# Editing a minibinder against a fasciclin domain protein

The target is a fasciclin domain-containing protein from Flavobacteriaceae, and the sequence used here may cover just one domain of it. The site comprises a short helix with neighboring strands and loops, together with the N-terminal segment.

Target sequence: MRFFVPHLAFLTFLWTISMVGQGPNSDVENELLAIGFEESILSNTLNLTDHATLYSAIKAADLDNILAFDGPFTVFAPSDKAFNILFENTGSNLLKTENKSDLQALLRYHIIAGKFTASSILKALCRGNGTATFMTIQGEALTATIQGIDIVLTDSFGNSAKITTADTNRCNGVIHTIDSVILPKKMNYLP

Starting binder, 63 residues in three helices: MTDEERFDELLDKFEDATPTDEEFEWFFDNSDRLMKKNGKTGKEIFDFLRKAAPKRLKAKRKQ

This is the structural model for those sequences.
């Protein structure tokens, strides 16, 4: 990673001696940016697409290596608004280091091993007569239902989160944006 | 019958909410590929599929 970026930037500047690539934003630089769009689940794109809180939480929980290099995973990604609502309701910032084991449990509860597209989730819901369960990497089940035209996830406490944007593809999985944070029962300070 | 012709036929069945379990599974297994082949975005495909699934569940409840 570190050596890749400096070497590409250096070569781009040296290869502008012909009329090709004479501008500050050469075709080579644009091609490198296009290649970067096939990034892992843990990428700066996650930080820039209304998931800045999730991005910071993943790093604070030391889950960044797993989500960057392992998989395939399905991530149910709460929006920044969803996290703000949780923080207002609990009066707590889960990103503090004293909450690390609870933060890890929370984040693992949002992650399924395997690539489950919206189509495969909907298929599972129809096979299950409107209900499907998915085992998270936290080891606790997450229940999906269909309510009207929405896919709704239900946590161990009966809280609901709706998928608002589905099938954001990454090289090591898929991201589905949800409008609420879901809670595992094995968190010590949140009932 | 081509995959495209079968897909169109099953679209009509989803309007009537009468597809078999095999037809339903084939439809969802192939919708993403066939809709992308016709230039549909991931959002358009998701919006379509999430409307089709409740119709299927309604039809199963009446059976």
């Amino acid at each position: 990673m570190r050596f890749f970026v400096p070497h590409l930037a250096f070569l781009t500047f040296l290869w502008t001696i012909s009329m090709v690539g004479q501008g500050p934003n050469s075709d080579v630089e644009n091609e490198l940016l296009a290649i970067g769009f096939e990034e892992s689940i843990l990428s700066n794109t996650l930080n820039l697409t209304d998931h800045a809180t999730l991005y910071s939480a993943i790093k604070a929980a030391d889950l960044d290596n797993i989500l960057a290099f392992d998989g395939p995973f399905t991530v149910f990604a709460p929006s920044d608004k969803a996290f703000n609502i949780l923080f207002e309701n609990t009066g707590s910032n889960l990103l503090k280091t004293e909450n690390k084991s609870d933060l890890q449990a929370l984040l693992r509860y949002h992650i399924i091993a395997g690539k489950f597209t919206a189509s495969s989730i909907l298929k599972a819901l129809c096979r299950g007569n409107g209900t499907a369960t998915f085992m998270t990497i936290q080891g606790e089940a997450l229940t999906a239902t269909i309510q009207g035209i929405d896919i709704v996830l239900t946590d161990s406490f009966g809280n609901s989160a709706k998928i608002t944007t589905a099938d954001t593809n990454r090289c090591n999985g898929v991201i589905h944006t949800i409008d609420s944070v879901i809670l595992p029962k094995k968190m010590n300070y949140l009932p | 019958m081509t995959d495209e012709e079968r897909f169109d036929e099953l679209l009509d069945k989803f309007e009537d909410a009468t597809p078999t379990d095999e037809e339903f599974e084939w439809f969802f297994d192939n919708s993403d590929r066939l809709m992308k082949k016709n230039g549909k975005t991931g959002k358009e495909i998701f919006d379509f599929l999430r409307k089709a699934a409740p119709k299927r569940l309604k039809a199963k409840r009446k059976q």

All structures here are computed, and every effect on binding is a prediction drawn from those models rather than a measurement. Each variant is made from the current lead and compared with it. The first lead is the starting design, which the calculation cannot place reliably on the target.

## Variant 1: Phe46Gln

Phe46Gln, in binder helix 3, is predicted to be damaging. An aromatic ring gives way to a polar amide, but neither design docks convincingly, so there are no dependable contacts to explain the result.

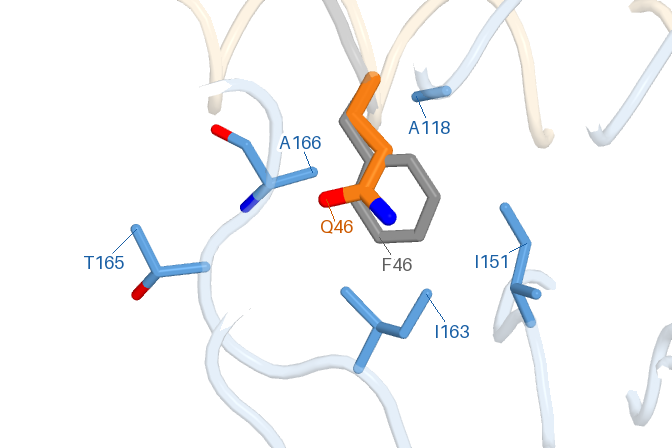
Phe46Gln with the old binder laid onto the new pose, showing the old side chain in gray, the new one in orange, and target Ala118, Ile151, Ile163, Thr165 and Ala166 in blue. Here and below, any dashes link polar atoms that lie close in one sampled model; the description keeps to bonds found in a majority of the models.

## Variant 2: Glu25Gln

Glu25Gln, in binder helix 2, is disfavored by the calculation. The edit removes a negative charge while preserving side-chain length, and the binder's placement remains uncertain.

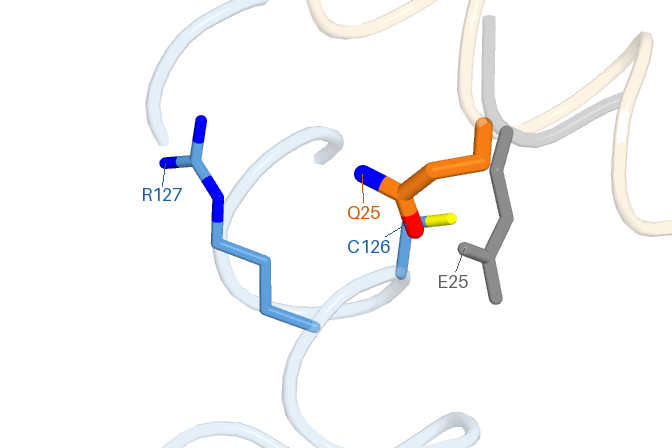
Glu25Gln near target Cys126 and Arg127, with the old binder superposed on the new pose.

## Variant 3: Glu25Phe, Leu49Ala and Arg50Lys

The predicted effect of Glu25Phe, Leu49Ala and Arg50Lys together is negative. Helix 2 trades an acid for an aromatic ring, while helix 3 loses hydrophobic bulk and exchanges one basic group for another. No credible complex emerges, and the blame cannot be divided among the edits.

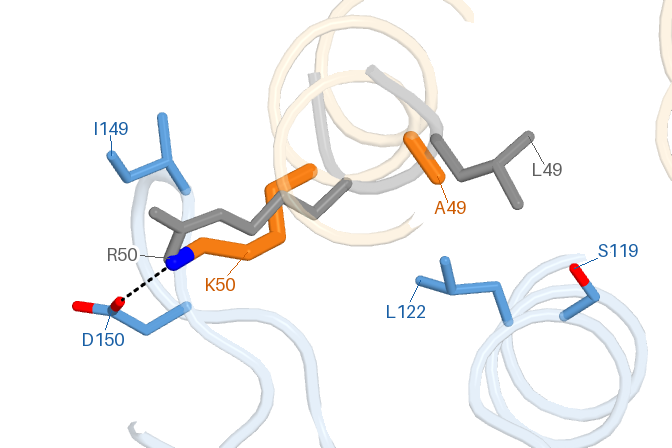
Arg50Lys and Leu49Ala with target Ser119, Leu122, Ile149 and Asp150.

## Variant 4: Asp29Met

Asp29Met is computed to be unfavorable. A flexible hydrophobic side chain replaces an acid on helix 2, and the binder still finds no well-defined position.

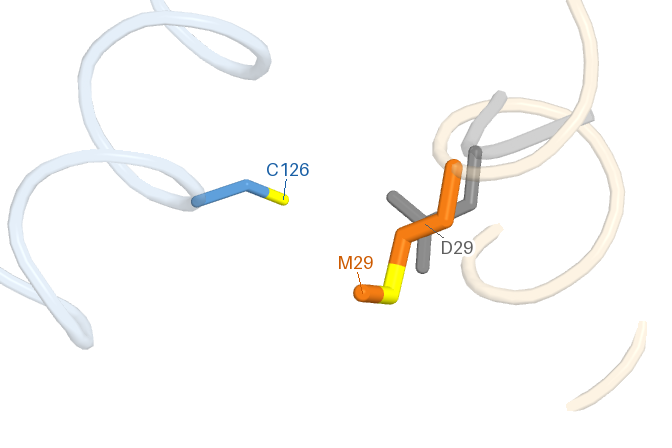
Asp29Met beside target Cys126, with the old binder overlaid on the new pose.

## Variant 5: Phe28Ala

Phe28Ala is predicted to be damaging. It strips a large nonpolar surface from helix 2, though without a trustworthy pose we cannot say what that surface was doing. The starting design remains the current lead.

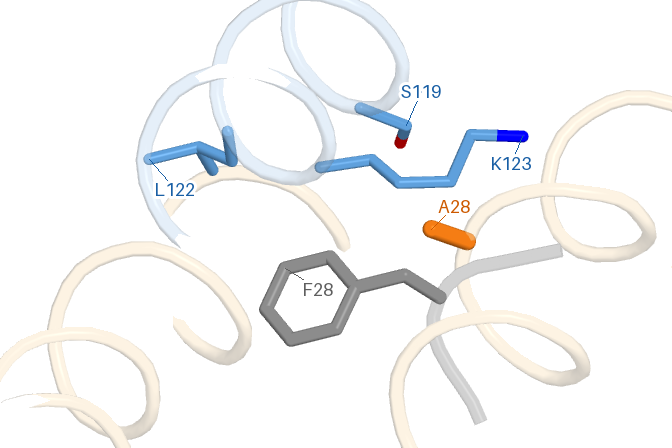
Phe28Ala with target Ser119, Leu122 and Lys123.

## Variant 6: Phe24Glu, Glu25Asp and Phe46Tyr

The combination of Phe24Glu, Glu25Asp and Phe46Tyr is strongly favored by the calculation. The binder now adopts a well-defined pose. On helix 2, Glu24 lies against target Cys126, while Asp25 touches target Lys123 and forms a salt bridge with target Arg127. On helix 3, Tyr46 settles among target Ala118, Ile151, Ile163 and Ala166 and makes a hydrogen bond to the Ile163 backbone.

The chemistry looks complementary: an acid faces the basic side of the target helix, and tyrosine offers a ring to a hydrophobic patch along with a hydroxyl that can pair with the backbone. Since the edits arrive together, none can take the credit alone. All three are carried forward in the current lead.

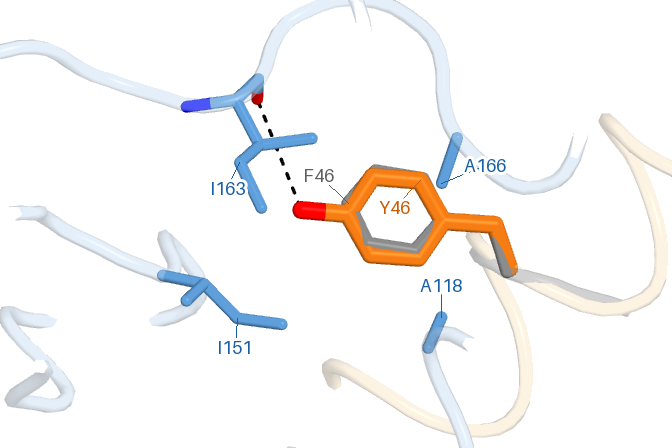
Phe46Tyr among target Ala118, Ile151, Ile163 and Ala166, with the old binder laid onto the new pose.

## Variant 7: Arg50Trp

Arg50Trp is predicted to be severely damaging. In the current lead, Arg50 on helix 3 rests against target Ile149 and pairs with target Asp150; with tryptophan, the defined pose is lost. Arginine probably suits this spot because it offers both an aliphatic stem and a positive tip, whereas a bulky, neutral indole cannot supply the salt bridge.

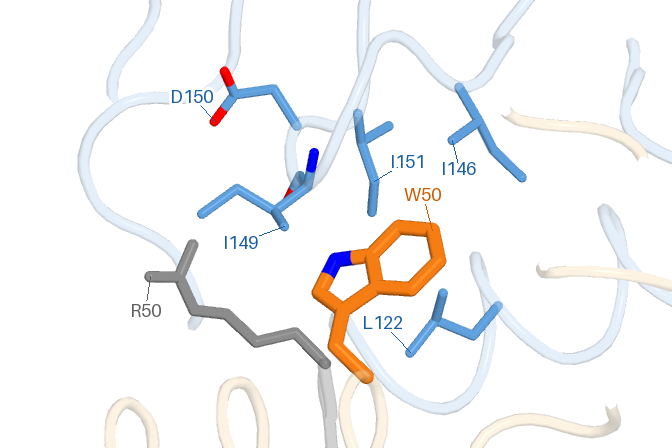
Arg50Trp with target Leu122, Ile146, Ile149, Asp150 and Ile151.

## Variant 8: Lys40Pro

For Lys40Pro, the predicted effect is strongly negative. Lys40 sits in the loop between binder helices 2 and 3 and has no persistent target contact in the current lead, yet the variant no longer docks reliably. Proline may restrict the loop in a way that misaligns the two helices.

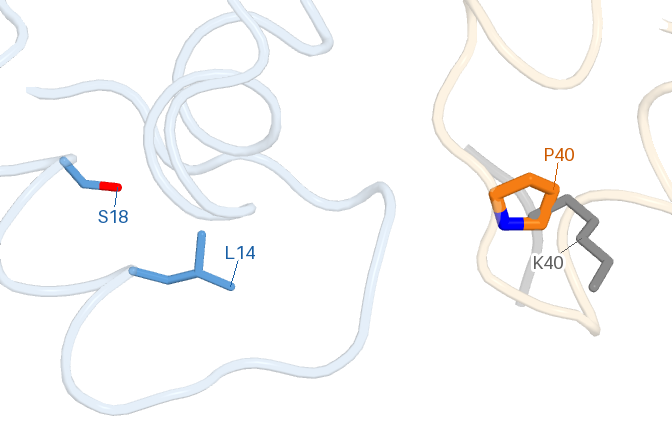
Lys40Pro with target Leu14 and Ser18.

## Variant 9: Leu57Pro

Leu57Pro is computed to be highly unfavorable. Leu57 on helix 3 nestles against target Cys126, Asn129 and Gly130, and proline maintains none of these contacts. The binder shifts, its Pro54 leaves target Ile146, and its Lys60 loses a hydrogen bond to the backbone of target Cys126. Lost hydrophobic contact and distortion of the helix could both contribute.

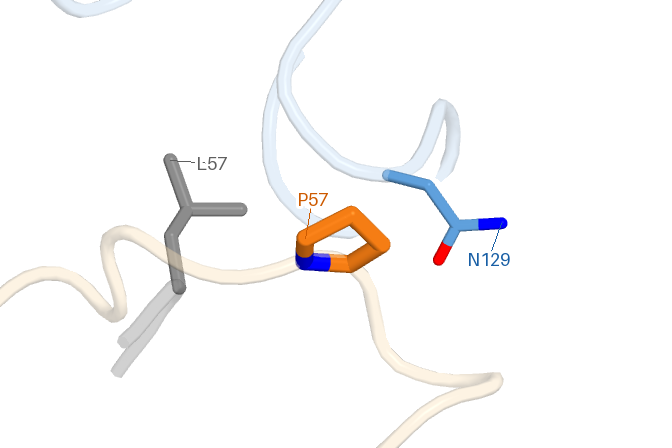
Leu57Pro near target Asn129, with the old binder superposed on the new pose.

## Variant 10: Glu4Pro, Glu15Met and Asp25Glu

Together, Glu4Pro, Glu15Met and Asp25Glu are strongly disfavored by the calculation. Beforehand, Glu4 on helix 1 touches target Met19, Glu15 has no consistent partner, and Asp25 engages target Lys123 and Arg127. Afterward, the binder cannot be placed with confidence. The longer acid at position 25 may fit less well, but the changes in helix 1 could equally be responsible.

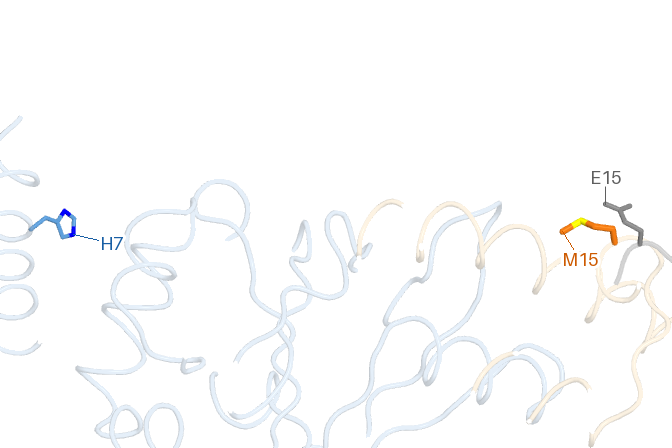
Glu15Met beside target His7.

## Variant 11: Phe48Ile

Phe48Ile has a large negative predicted effect. Neither side chain makes lasting contact with the target in this comparison, but the pose moves and binder Phe7 parts from target Phe3. The effect seems indirect: the ring may support the binder's own fold in a way that a smaller, beta-branched side chain on helix 3 cannot.

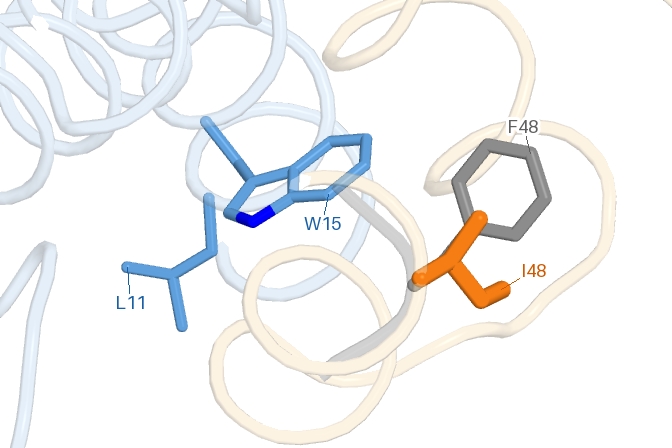
Phe48Ile with target Leu11 and Trp15.

## Variant 12: Ser31Ala

Ser31Ala is predicted to be advantageous. Ser31 on helix 2 forms a hydrogen bond with target Ser119, which alanine only grazes. Elsewhere, binder Asp21 gains a salt bridge to target Arg127, while binder Phe7 loses contact with target Phe3.

A hydrogen bond that competes with water can be worth little, so alanine's preference for helices and the new charge pair may more than repay its loss. This variant becomes the current lead.

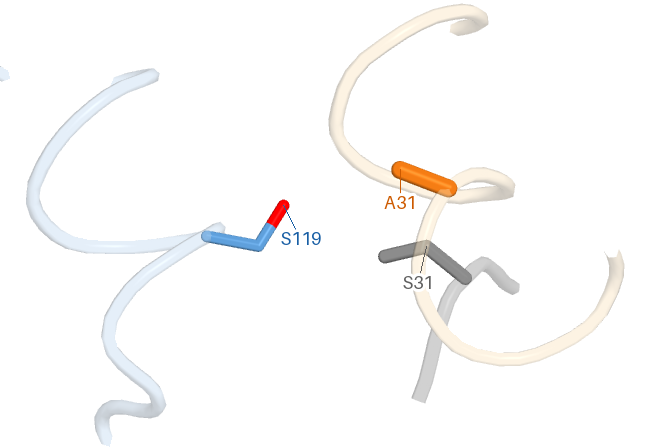
Ser31Ala next to target Ser119.

## Variant 13: Asp47Leu

Asp47Leu is computed to be very unfavorable. Neither residue at this helix 3 position engages the target consistently. Binder Phe7 actually regains target Phe3, and binder Arg50 adds a hydrogen bond to the backbone of target Ile149, so the contacts do not explain the outcome.

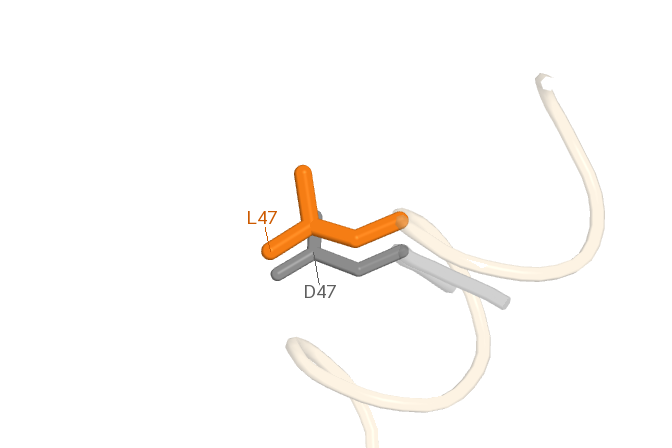
Asp47Leu, with no target residue near enough to be drawn.

## Variant 14: Pro54Ala

The predicted effect of Pro54Ala is positive. Pro54 touches target Ile146 and Ile149, whereas alanine reaches only Ile149. Meanwhile, binder Arg50 gains a hydrogen bond to the backbone of target Ile149, and binder Phe7 and Asp12 come to rest against target Phe3 and Arg2, respectively.

Two of these gains also appear with Asp47Leu, so they are unlikely to be the whole explanation. Alanine restores a backbone NH within helix 3 and plausibly makes the helix more regular. The edit joins the current lead.

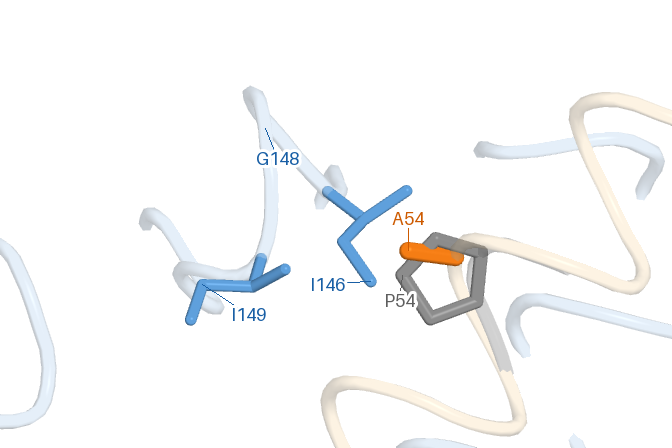
Pro54Ala with target Ile146, Gly148 and Ile149.

## Variant 15: Leu57Ile

Leu57Ile is predicted to be tolerated, with essentially no change. Isoleucine keeps the contacts with target Cys126, Gly130 and Ile146 and exchanges Asn129 for Leu125, while binder Arg61 picks up a hydrogen bond to the backbone of target Asn129. Unlike proline, an aliphatic side chain of leucine's size apparently serves about as well. The current lead retains Leu57.

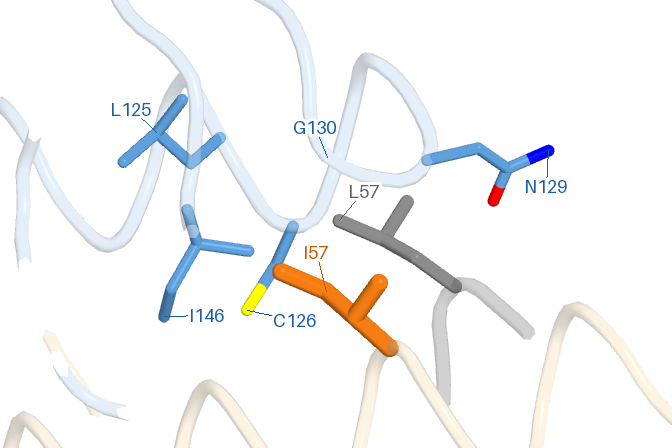
Leu57Ile among target Leu125, Cys126, Asn129, Gly130 and Ile146.

## Variant 16: Lys51Met

Lys51Met is computed to be roughly neutral. Both side chains lean from helix 3 onto target Ile149, suggesting that this contact relies on the nonpolar chain and has little need of the charge. The edit is not carried forward.

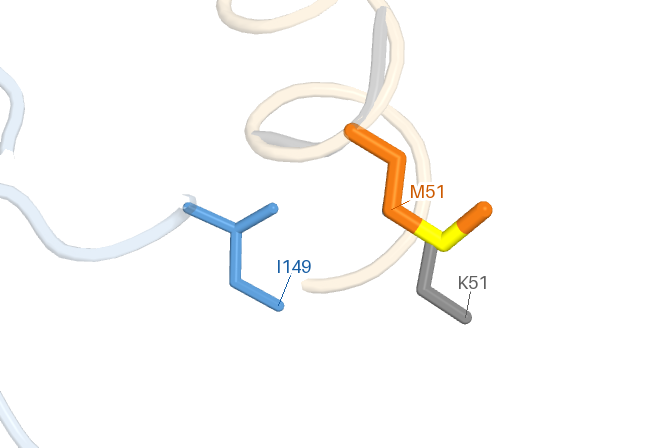
Lys51Met beside target Ile149.

## The final design

The best design overall is variant 14, which carries Phe24Glu, Glu25Asp, Ser31Ala, Phe46Tyr and Pro54Ala. The calculation strongly favors it over the start and models its interface with confidence.

Final sequence: MTDEERFDELLDKFEDATPTDEEEDWFFDNADRLMKKNGKTGKEIYDFLRKAAAKRLKAKRKQ

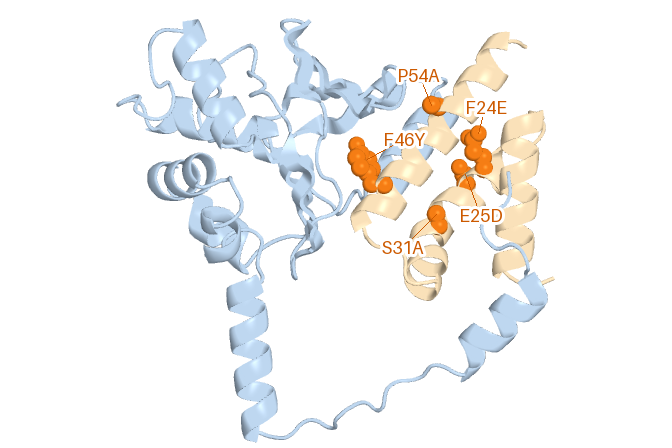
The whole final complex, with the target in pale blue, the binder in pale orange and the side chains that differ from the start as orange spheres.

## What this target wants from a binder

The predictions favor an acidic face on binder helix 2, opposite the basic target helix. Binder Asp21 and Asp25 pair with target Arg127, and binder Asp29 with target Lys123. Alongside them, binder Glu24 meets target Cys126, and the large hydrophobic Phe28 covers target Leu122, Lys123 and Cys126. Alanine is preferred to serine at binder position 31.

On helix 3, the favored arrangement puts Tyr46 in the hydrophobic patch around target Ile151 and Ile163, although its contribution is never separated from those of Glu24 and Asp25, and its hydrogen bond is absent from the final model. The calculation also favors arginine at 50 to engage target Ile149 and Asp150, alanine at 54, and leucine or isoleucine at 57. Position 51 accepts lysine or methionine. Helix 1 meets the target's N-terminus, with binder Phe7 and Asp8 against target Phe3 and Phe4 and binder Asp12 paired with target Arg2, though no variant tests these binder positions directly.

The predictions argue against tryptophan at binder position 50 and proline at 40 or 57. They also favor keeping Asp47 and Phe48, where substitutions are costly even though neither residue has a lasting target contact in the lead being edited.